# Side-chain swaps in a minibinder against an HTH asnC-type domain-containing protein

The target was an HTH asnC-type domain-containing protein.

Target sequence: MDKTDERLVAALRHDARASLSDLALQLNLSRTTVRARIERLIQRGDVLGFTVVLKEDVLRDPVRGLMMIGIEGRGTNRITRALQGLKEVRAVHSTNGRWDLIVELGTETLEELDQALAKIRMFEGVQTSETNLLLSTKKST

Starting minibinder: ERIIIKASDDIRAEITREPDGRYRIRILDKNGNEIHNLLLPKSASLEEAIAIAELFAERDAERAAQ

Backbone model:
Amino acid sequence: MDKTDERLVAALRHDARASLSDLALQLNLSRTTVRARIERLIQRGDVLGFTVVLKEDVLRDPVRGLMMIGIEGRGTNRITRALQGLKEVRAVHSTNGRWDLIVELGTETLEELDQALAKIRMFEGVQTSETNLLLSTKKST
Amino acid sequence: ERIIIKASDDIRAEITREPDGRYRIRILDKNGNEIHNLLLPKSASLEEAIAIAELFAERDAERAAQ
Repeated sequence: MDKTDERLVAALRHDARASLSDLALQLNLSRTTVRARIERLIQRGDVLGFTVVLKEDVLRDPVRGLMMIGIEGRGTNRITRALQGLKEVRAVHSTNGRWDLIVELGTETLEELDQALAKIRMFEGVQTSETNLLLSTKKST
Repeated sequence: ERIIIKASDDIRAEITREPDGRYRIRILDKNGNEIHNLLLPKSASLEEAIAIAELFAERDAERAAQ
């Protein structure tokens, strides 16, 4: 992207519903040039698209954790499948060494995180665990 | 060095400080078995560590009573 494309993208980030005329005036370009640049940005994949972002989309996962799990025996695949069935689980990573699995957890509250950790520790074969809490402050972007 | 929060006759929390300054919270039953081991980010204050420890210990005390 050149500098003109960067300014166009910044304007669209500020107001994705800005008209071609408004963008043209703001950027000191013709409407035809603005249209062509937007089309090219989309065609090249520099801009993937436009969508609506709901309040629910930005309130997702204010509480997060990385749970390291040590498994006794050969239960890793079974426990992985059970983990993938939990709504609080965002990702499951298989690893080697001291730990067998790393689980990314996301919840709305610490109480929900506590409940998820307790449930996971009750899975047959989970021997040890340690959870790194990722406490985020609420931020608007 | 170590803060102990007793949630019930059966459940306590222990807060310690790691060498790098992070707080660690262990939730233990009356026999010393570890129920939770939580490591907080460096940005977490002692006040936050105590609040989190109380929350988890109280929830586990409720589960043990059921």

All structures and binding outcomes here were predicted from models of the target with the binder, and none was measured.

## Trial 1: F56N

The F56N variant showed far poorer predicted binding than the template, the best design so far and at this point the starting one. F56, on the binder's helix, had rested against the target's helical residues D114 and L117. With asparagine there, the complex could not be modelled reliably. A small polar amide probably could not replace the ring's cover of L117, and the swap was dropped.

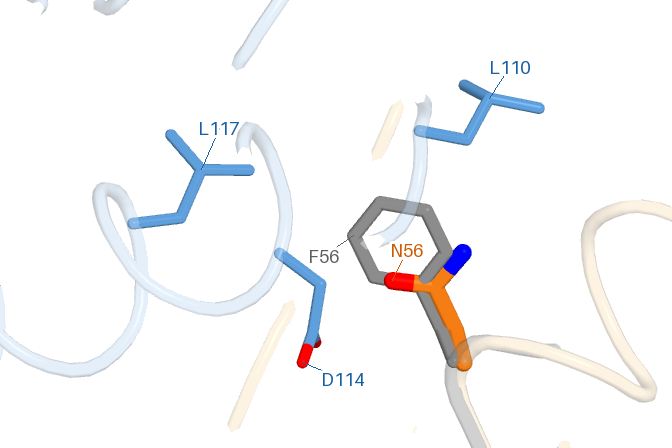
F56N laid onto the template's pose, with the old side chain in gray, the new one in orange and target residues L110, D114 and L117 in blue. In every panel, a dashed line is a polar contact in that particular model; the text follows the consensus of the predictions, so the two can differ.

## Trial 2: F56K

For F56K, predicted binding to the target was far lower. Lysine might in principle have paired with the target's D114, but no trustworthy arrangement emerged. Together with the asparagine result, this suggested that the position needed hydrophobic bulk against L117, and F56 stayed.

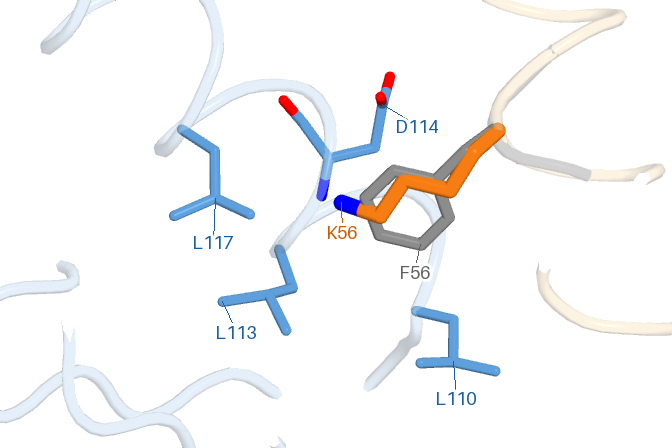
F56K laid onto the template's pose, near target residues L110, L113, D114 and L117.

## Trial 3: L55R

In silico, L55R was expected to lower affinity sharply. L55, on the same binder helix, had touched the target's L110 and E111. Arginine left the binder's placement uncertain despite the acidic neighbor, perhaps because a charged group was a poor partner for L110. The template was unchanged.

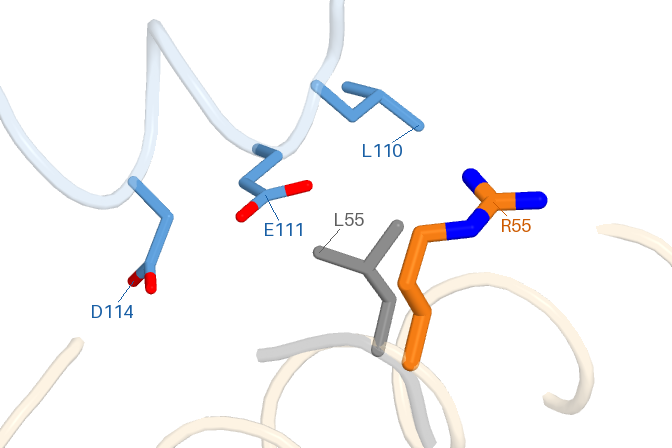
L55R beside target residues L110, E111 and D114.

## Trial 4: R24E

The R24E variant showed much weaker predicted binding. R24, on the binder's third strand, had formed a salt bridge with E130 on a target strand. Glutamate gave no dependable model of the complex. Reversing the charge presumably turned an attraction into a repulsion, and R24 was retained.

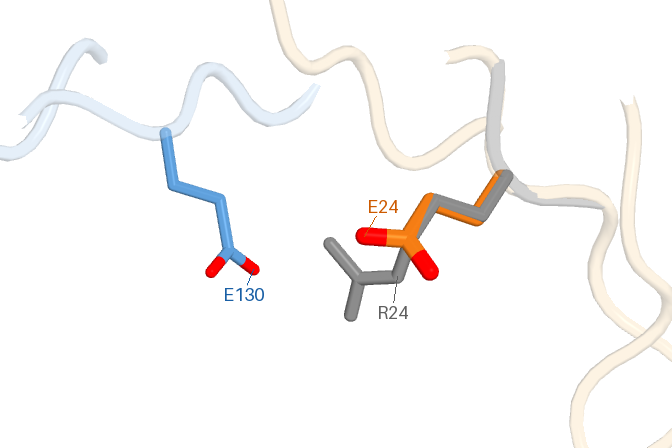
R24E laid onto the template's pose, near target residue E130.

## Trial 5: L55K

For L55K, modelled binding fell steeply. Like arginine, lysine replaced the leucine that lay against the target's L110 and E111, and it yielded no convincing complex. Nonpolar contact seemed to matter more here than a possible charge pair with E111, and the swap was discarded.

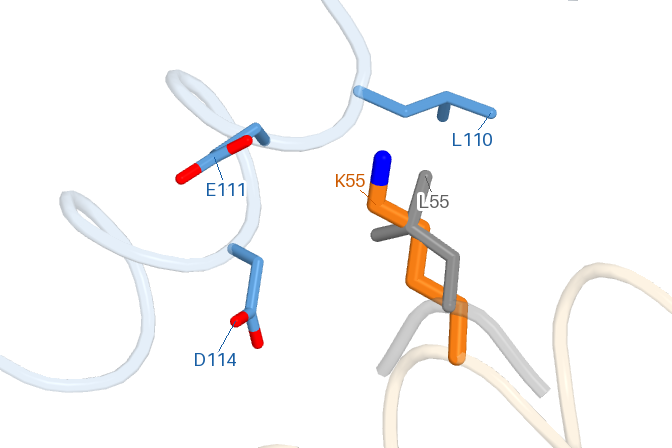
L55K beside target residues L110, E111 and D114.

## Trial 6: H36Q

In silico, H36Q was expected to raise affinity greatly. H36, on the binder's fourth strand, had hydrogen-bonded to the target's D114 and touched L117 and A118. Q36 instead lay against the target's R121 and hydrogen-bonded to it, a natural role for a flexible amide next to an arginine.

The surrounding contacts shifted too. The binder's E34 and I35 lost their backbone hydrogen bonds to R121, while its D60 gained a salt bridge with that residue and its R63 came near R121's like charge. The improvement probably reflected this whole rearrangement around R121. The H36Q design became the template.

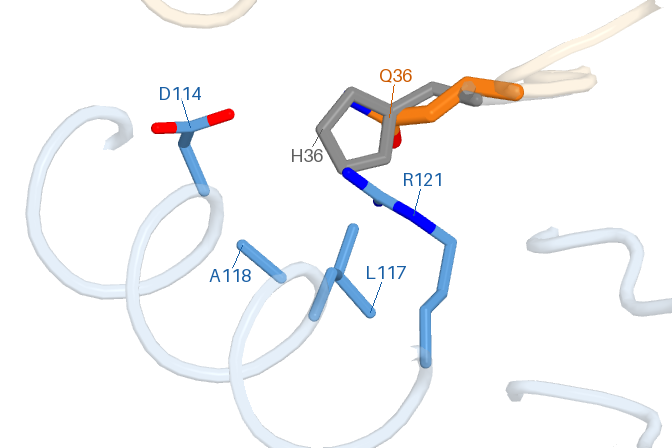
H36Q among target residues D114, L117, A118 and R121.

## Trial 7: L38F

The L38F variant showed poorer predicted binding. L38, on the binder's fourth strand, had rested on the target's T131, and phenylalanine reached L117 and L133 as well. The added contacts did not explain the decline, though the rigid ring may have fitted awkwardly where the binder and target strands paired. Leucine stayed.

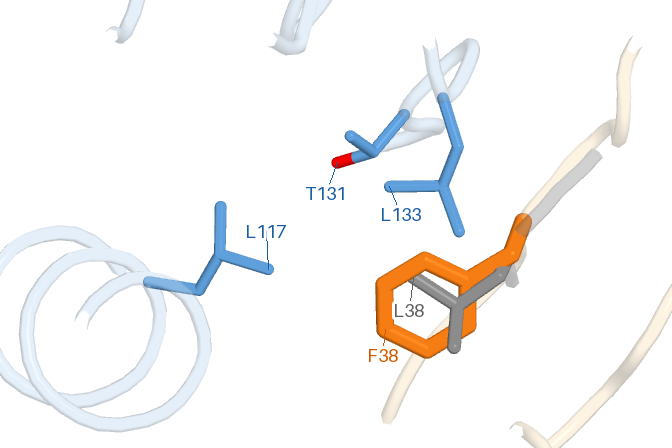
L38F among target residues L117, T131 and L133.

## Trial 8: I35V

For I35V, predicted binding held about steady. I35, on the binder's fourth strand, only grazed the target's R121, and valine did the same. Both are branched hydrophobic residues that suit a strand, so losing a carbon at the fringe of the interface apparently mattered little. The template kept I35.

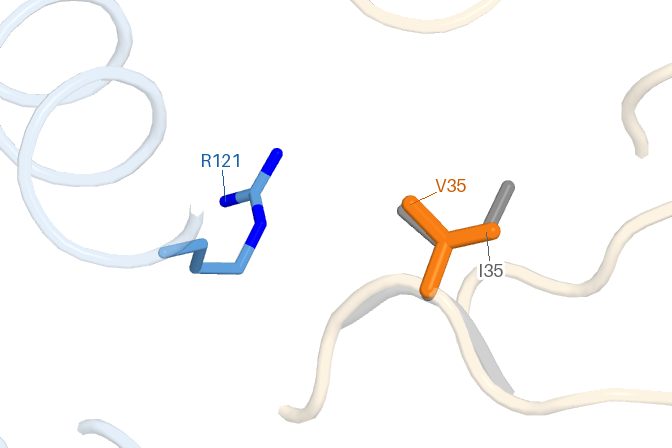
I35V near target residue R121.

## Trial 9: Q36P

In silico, Q36P was expected to weaken affinity severely. The binder's Q36 had lain against the target's R121 and hydrogen-bonded to it, whereas the proline variant could not be placed with confidence. Proline lacks both the side-chain amide and a backbone NH, so it likely removed that bond and distorted the strand as well. Q36 was kept.

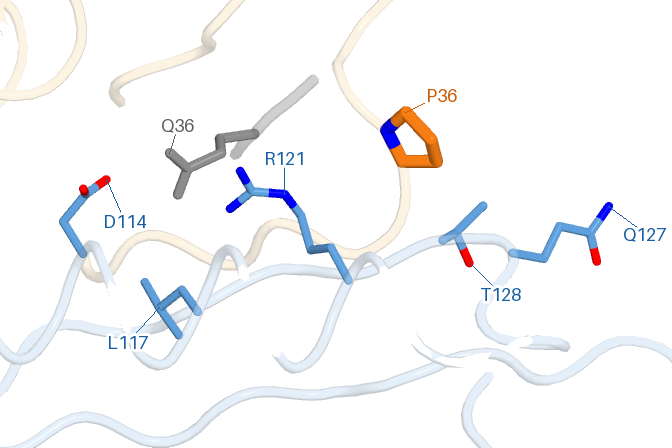
Q36P laid onto the template's pose, with target residues including D114, L117 and R121.

## Trial 10: L38E

The L38E variant showed far poorer predicted binding. Replacing the binder's leucine against the target's T131 left no reliable bound arrangement. Glutamate probably paid a heavy price for bringing a charge into a largely nonpolar space near the target's L117, and the swap was rejected.

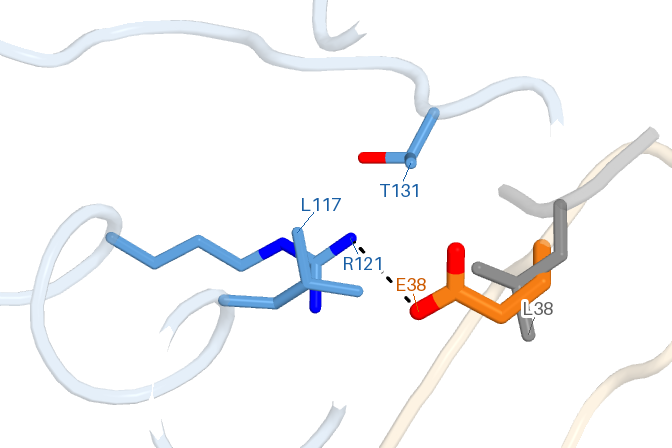
L38E near target residues L117, R121 and T131.

## Trial 11: I52Q

For I52Q, computed binding was much lower. In the template, I52 on the binder's helix only brushed the target's L110, L133 and L135, yet glutamine left the complex unresolved. Such light contact hardly accounted for so large a loss. A polar group may have been unwelcome beside these leucines, or may have unsettled the binder's own packing. I52 remained.

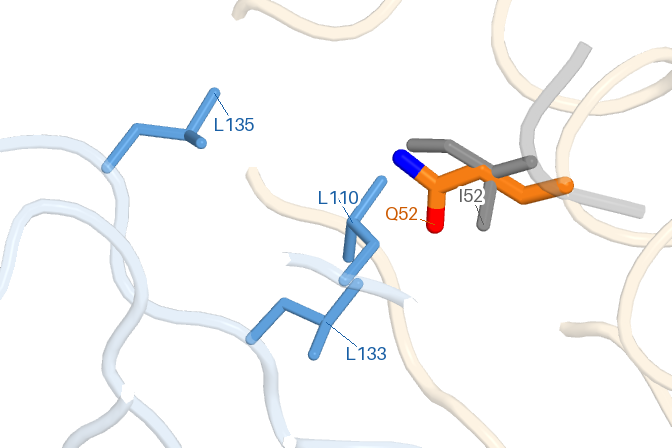
I52Q facing target residues L110, L133 and L135.

## Trial 12: L55F

In silico, L55F was expected to raise affinity. In the template, the binder's L55 rested only on the target's L110. Phenylalanine kept that contact and extended to E111, while the neighboring binder residue F56 regained contact with the target's L117. A broader nonpolar side chain seemed to cover this stretch of helix better, in keeping with the poor results for arginine and lysine. The new template carried both H36Q and L55F.

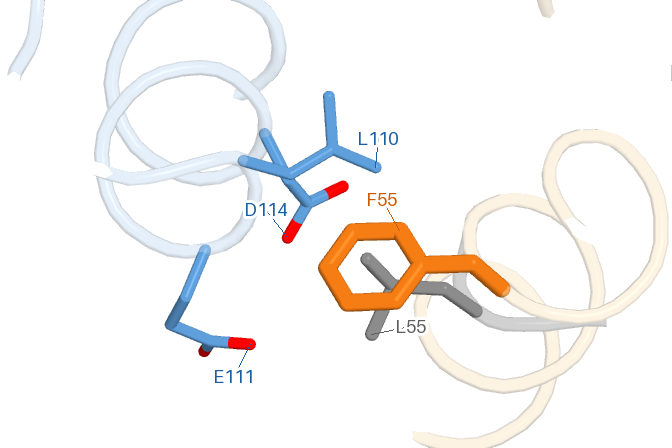
L55F beside target residues L110, E111 and D114.

## Trial 13: R63Q

The R63Q variant showed much poorer predicted binding. R63, near the end of the binder's helix, had formed a salt bridge with the target's D114 and touched A118, while sitting close to the like-charged R121. Neutral glutamine would have relieved that repulsion, but it produced no credible complex. The salt bridge apparently outweighed the repulsion, and R63 stayed.

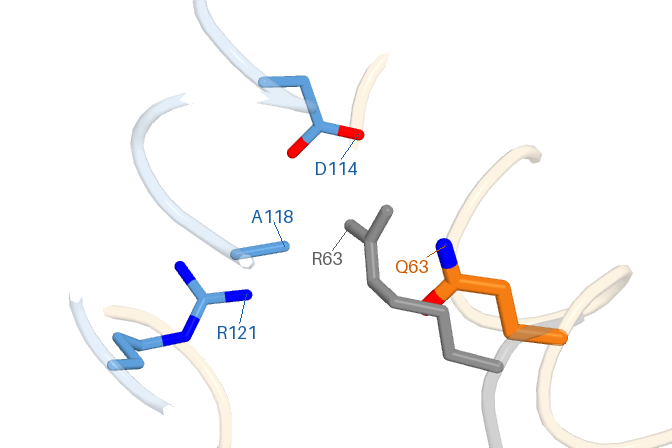
R63Q near target residues D114, A118 and R121.

## Trial 14: R63N

For R63N, predicted binding to the target was also far lower, and the binder's position was again uncertain. Asparagine is shorter than glutamine and equally unable to form a salt bridge with the target's D114. Both amides pointed to a need for arginine's charge, its reach or both. The template was unchanged.

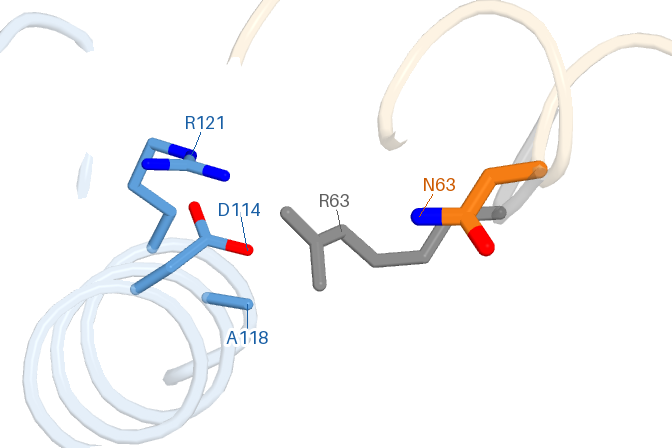
R63N near target residues D114, A118 and R121.

## Trial 15: F55K

In silico, F55K was expected to reduce affinity drastically. The binder's F55 had covered the target's L110 and E111, and lysine gave no dependable model, just as when it had replaced leucine. Having Q36 in place did not rescue it, which strengthened the inference that position 55 needed a hydrophobic residue. F55 was retained.

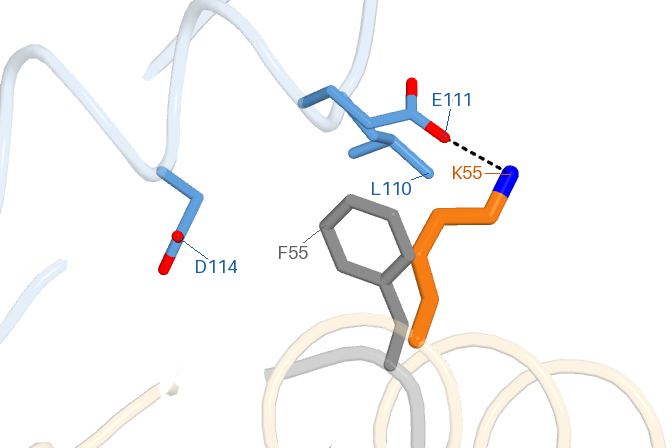
F55K beside target residues L110, E111 and D114.

## Trial 16: L38T

The L38T variant showed weaker predicted binding. Leucine had sat firmly on the target's T131, but the smaller threonine only skimmed T131 and L133. The binder's I52 settled against L110 and L133, while its Q36 lost the hydrogen bond to R121, P41 lost contact with L135, and F56 lost contact with L117.

Threonine seemed to underfill the space and let the interface shift. With a larger, a charged and a smaller residue all faring worse, leucine looked the best fit and stayed.

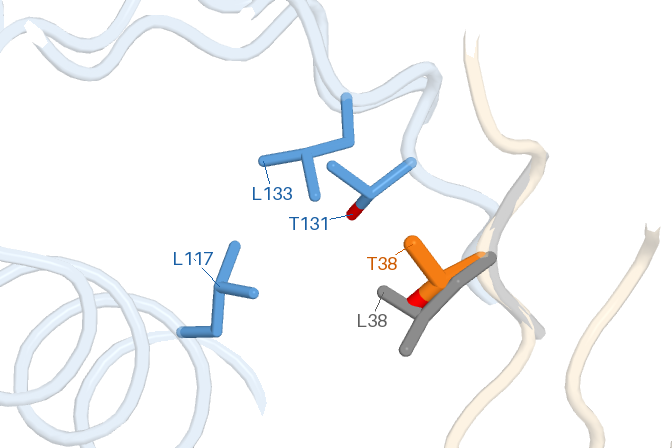
L38T among target residues L117, T131 and L133.

## Trial 17: Q36A

For Q36A, modelled binding was lower. Alanine could not make glutamine's hydrogen bond to the target's R121 and scarcely reached that residue, and the binder's F56 also lost contact with L117. This suggested that glutamine contributed something of its own beyond removing histidine. The loss was milder than with proline, plausibly because alanine left the strand intact. Q36 was kept.

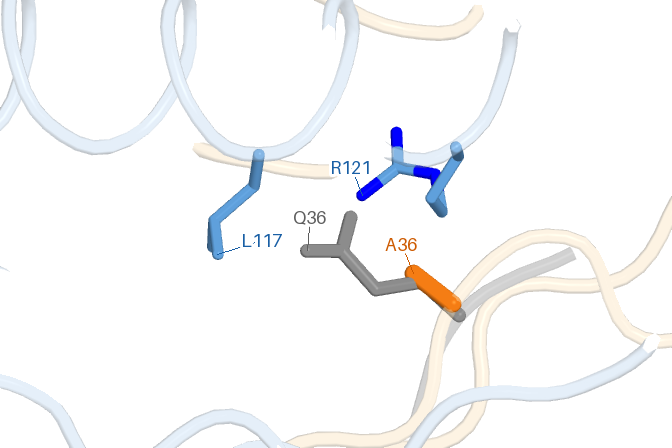
Q36A near target residues L117 and R121.

## Trial 18: R59K

In silico, R59K was expected to leave affinity about the same. R59, on the binder's helix, had lain against the target's E111 and D114 and formed a salt bridge with E111, and lysine preserved these interactions. The binder's F55 gained contact with D114, while P41 lost L135 and F56 lost L117. Either long, positive side chain appeared to serve, and the template kept R59.

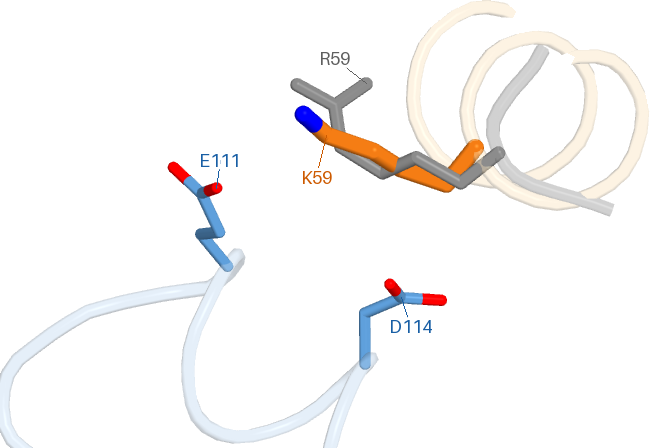
R59K beside target residues E111 and D114.

## The final design

The best design was the template from trial 12, carrying H36Q and L55F. Its interface was modelled with confidence, and its predicted binding was far better than that of the starting design.

Final minibinder: ERIIIKASDDIRAEITREPDGRYRIRILDKNGNEIQNLLLPKSASLEEAIAIAEFFAERDAERAAQ

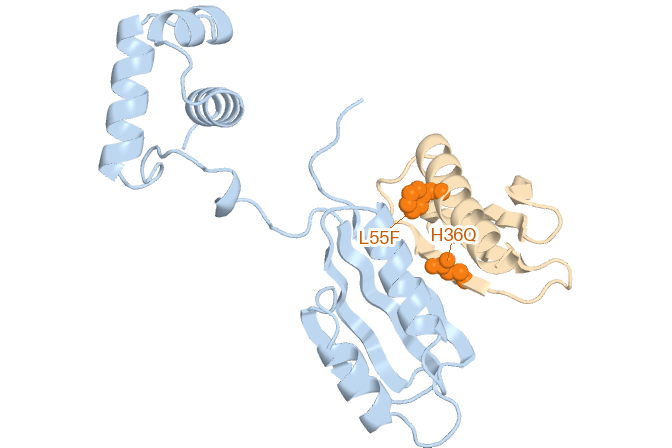
The final complex, with the target in pale blue, the binder in pale orange and the changed side chains, Q36 and F55, as orange spheres.

## What the predictions favored for this target

The modelled interface joined a strand pairing to a helical contact. The binder's N37 and L39 made backbone hydrogen bonds along the target's T131 to L133, while its L40 and P41 rested on L133. These positions were never swapped, so their side-chain preferences remained untested.

Around the target's L110, L117, T131 and L133, the predictions favored nonpolar binder residues of the right size: phenylalanine at 55 and 56, isoleucine at 52 and leucine at 38. Extra bulk helped at 55 but hurt at 38, so touching more of the target was no guarantee of improvement.

At the polar sites, they favored glutamine at binder position 36 for the target's R121, which also paired with the binder's D60. The target's acidic residues were best met by positive side chains: R24 for E130, R63 for D114, and arginine or lysine at 59 for E111. Peripheral position 35 accepted isoleucine or valine.

The predictions argued against polar or charged residues at binder positions 38, 52, 55 and 56, even where an opposite charge lay nearby. They also disfavored proline or alanine at 36, charge reversal at 24 and neutral amides at 63.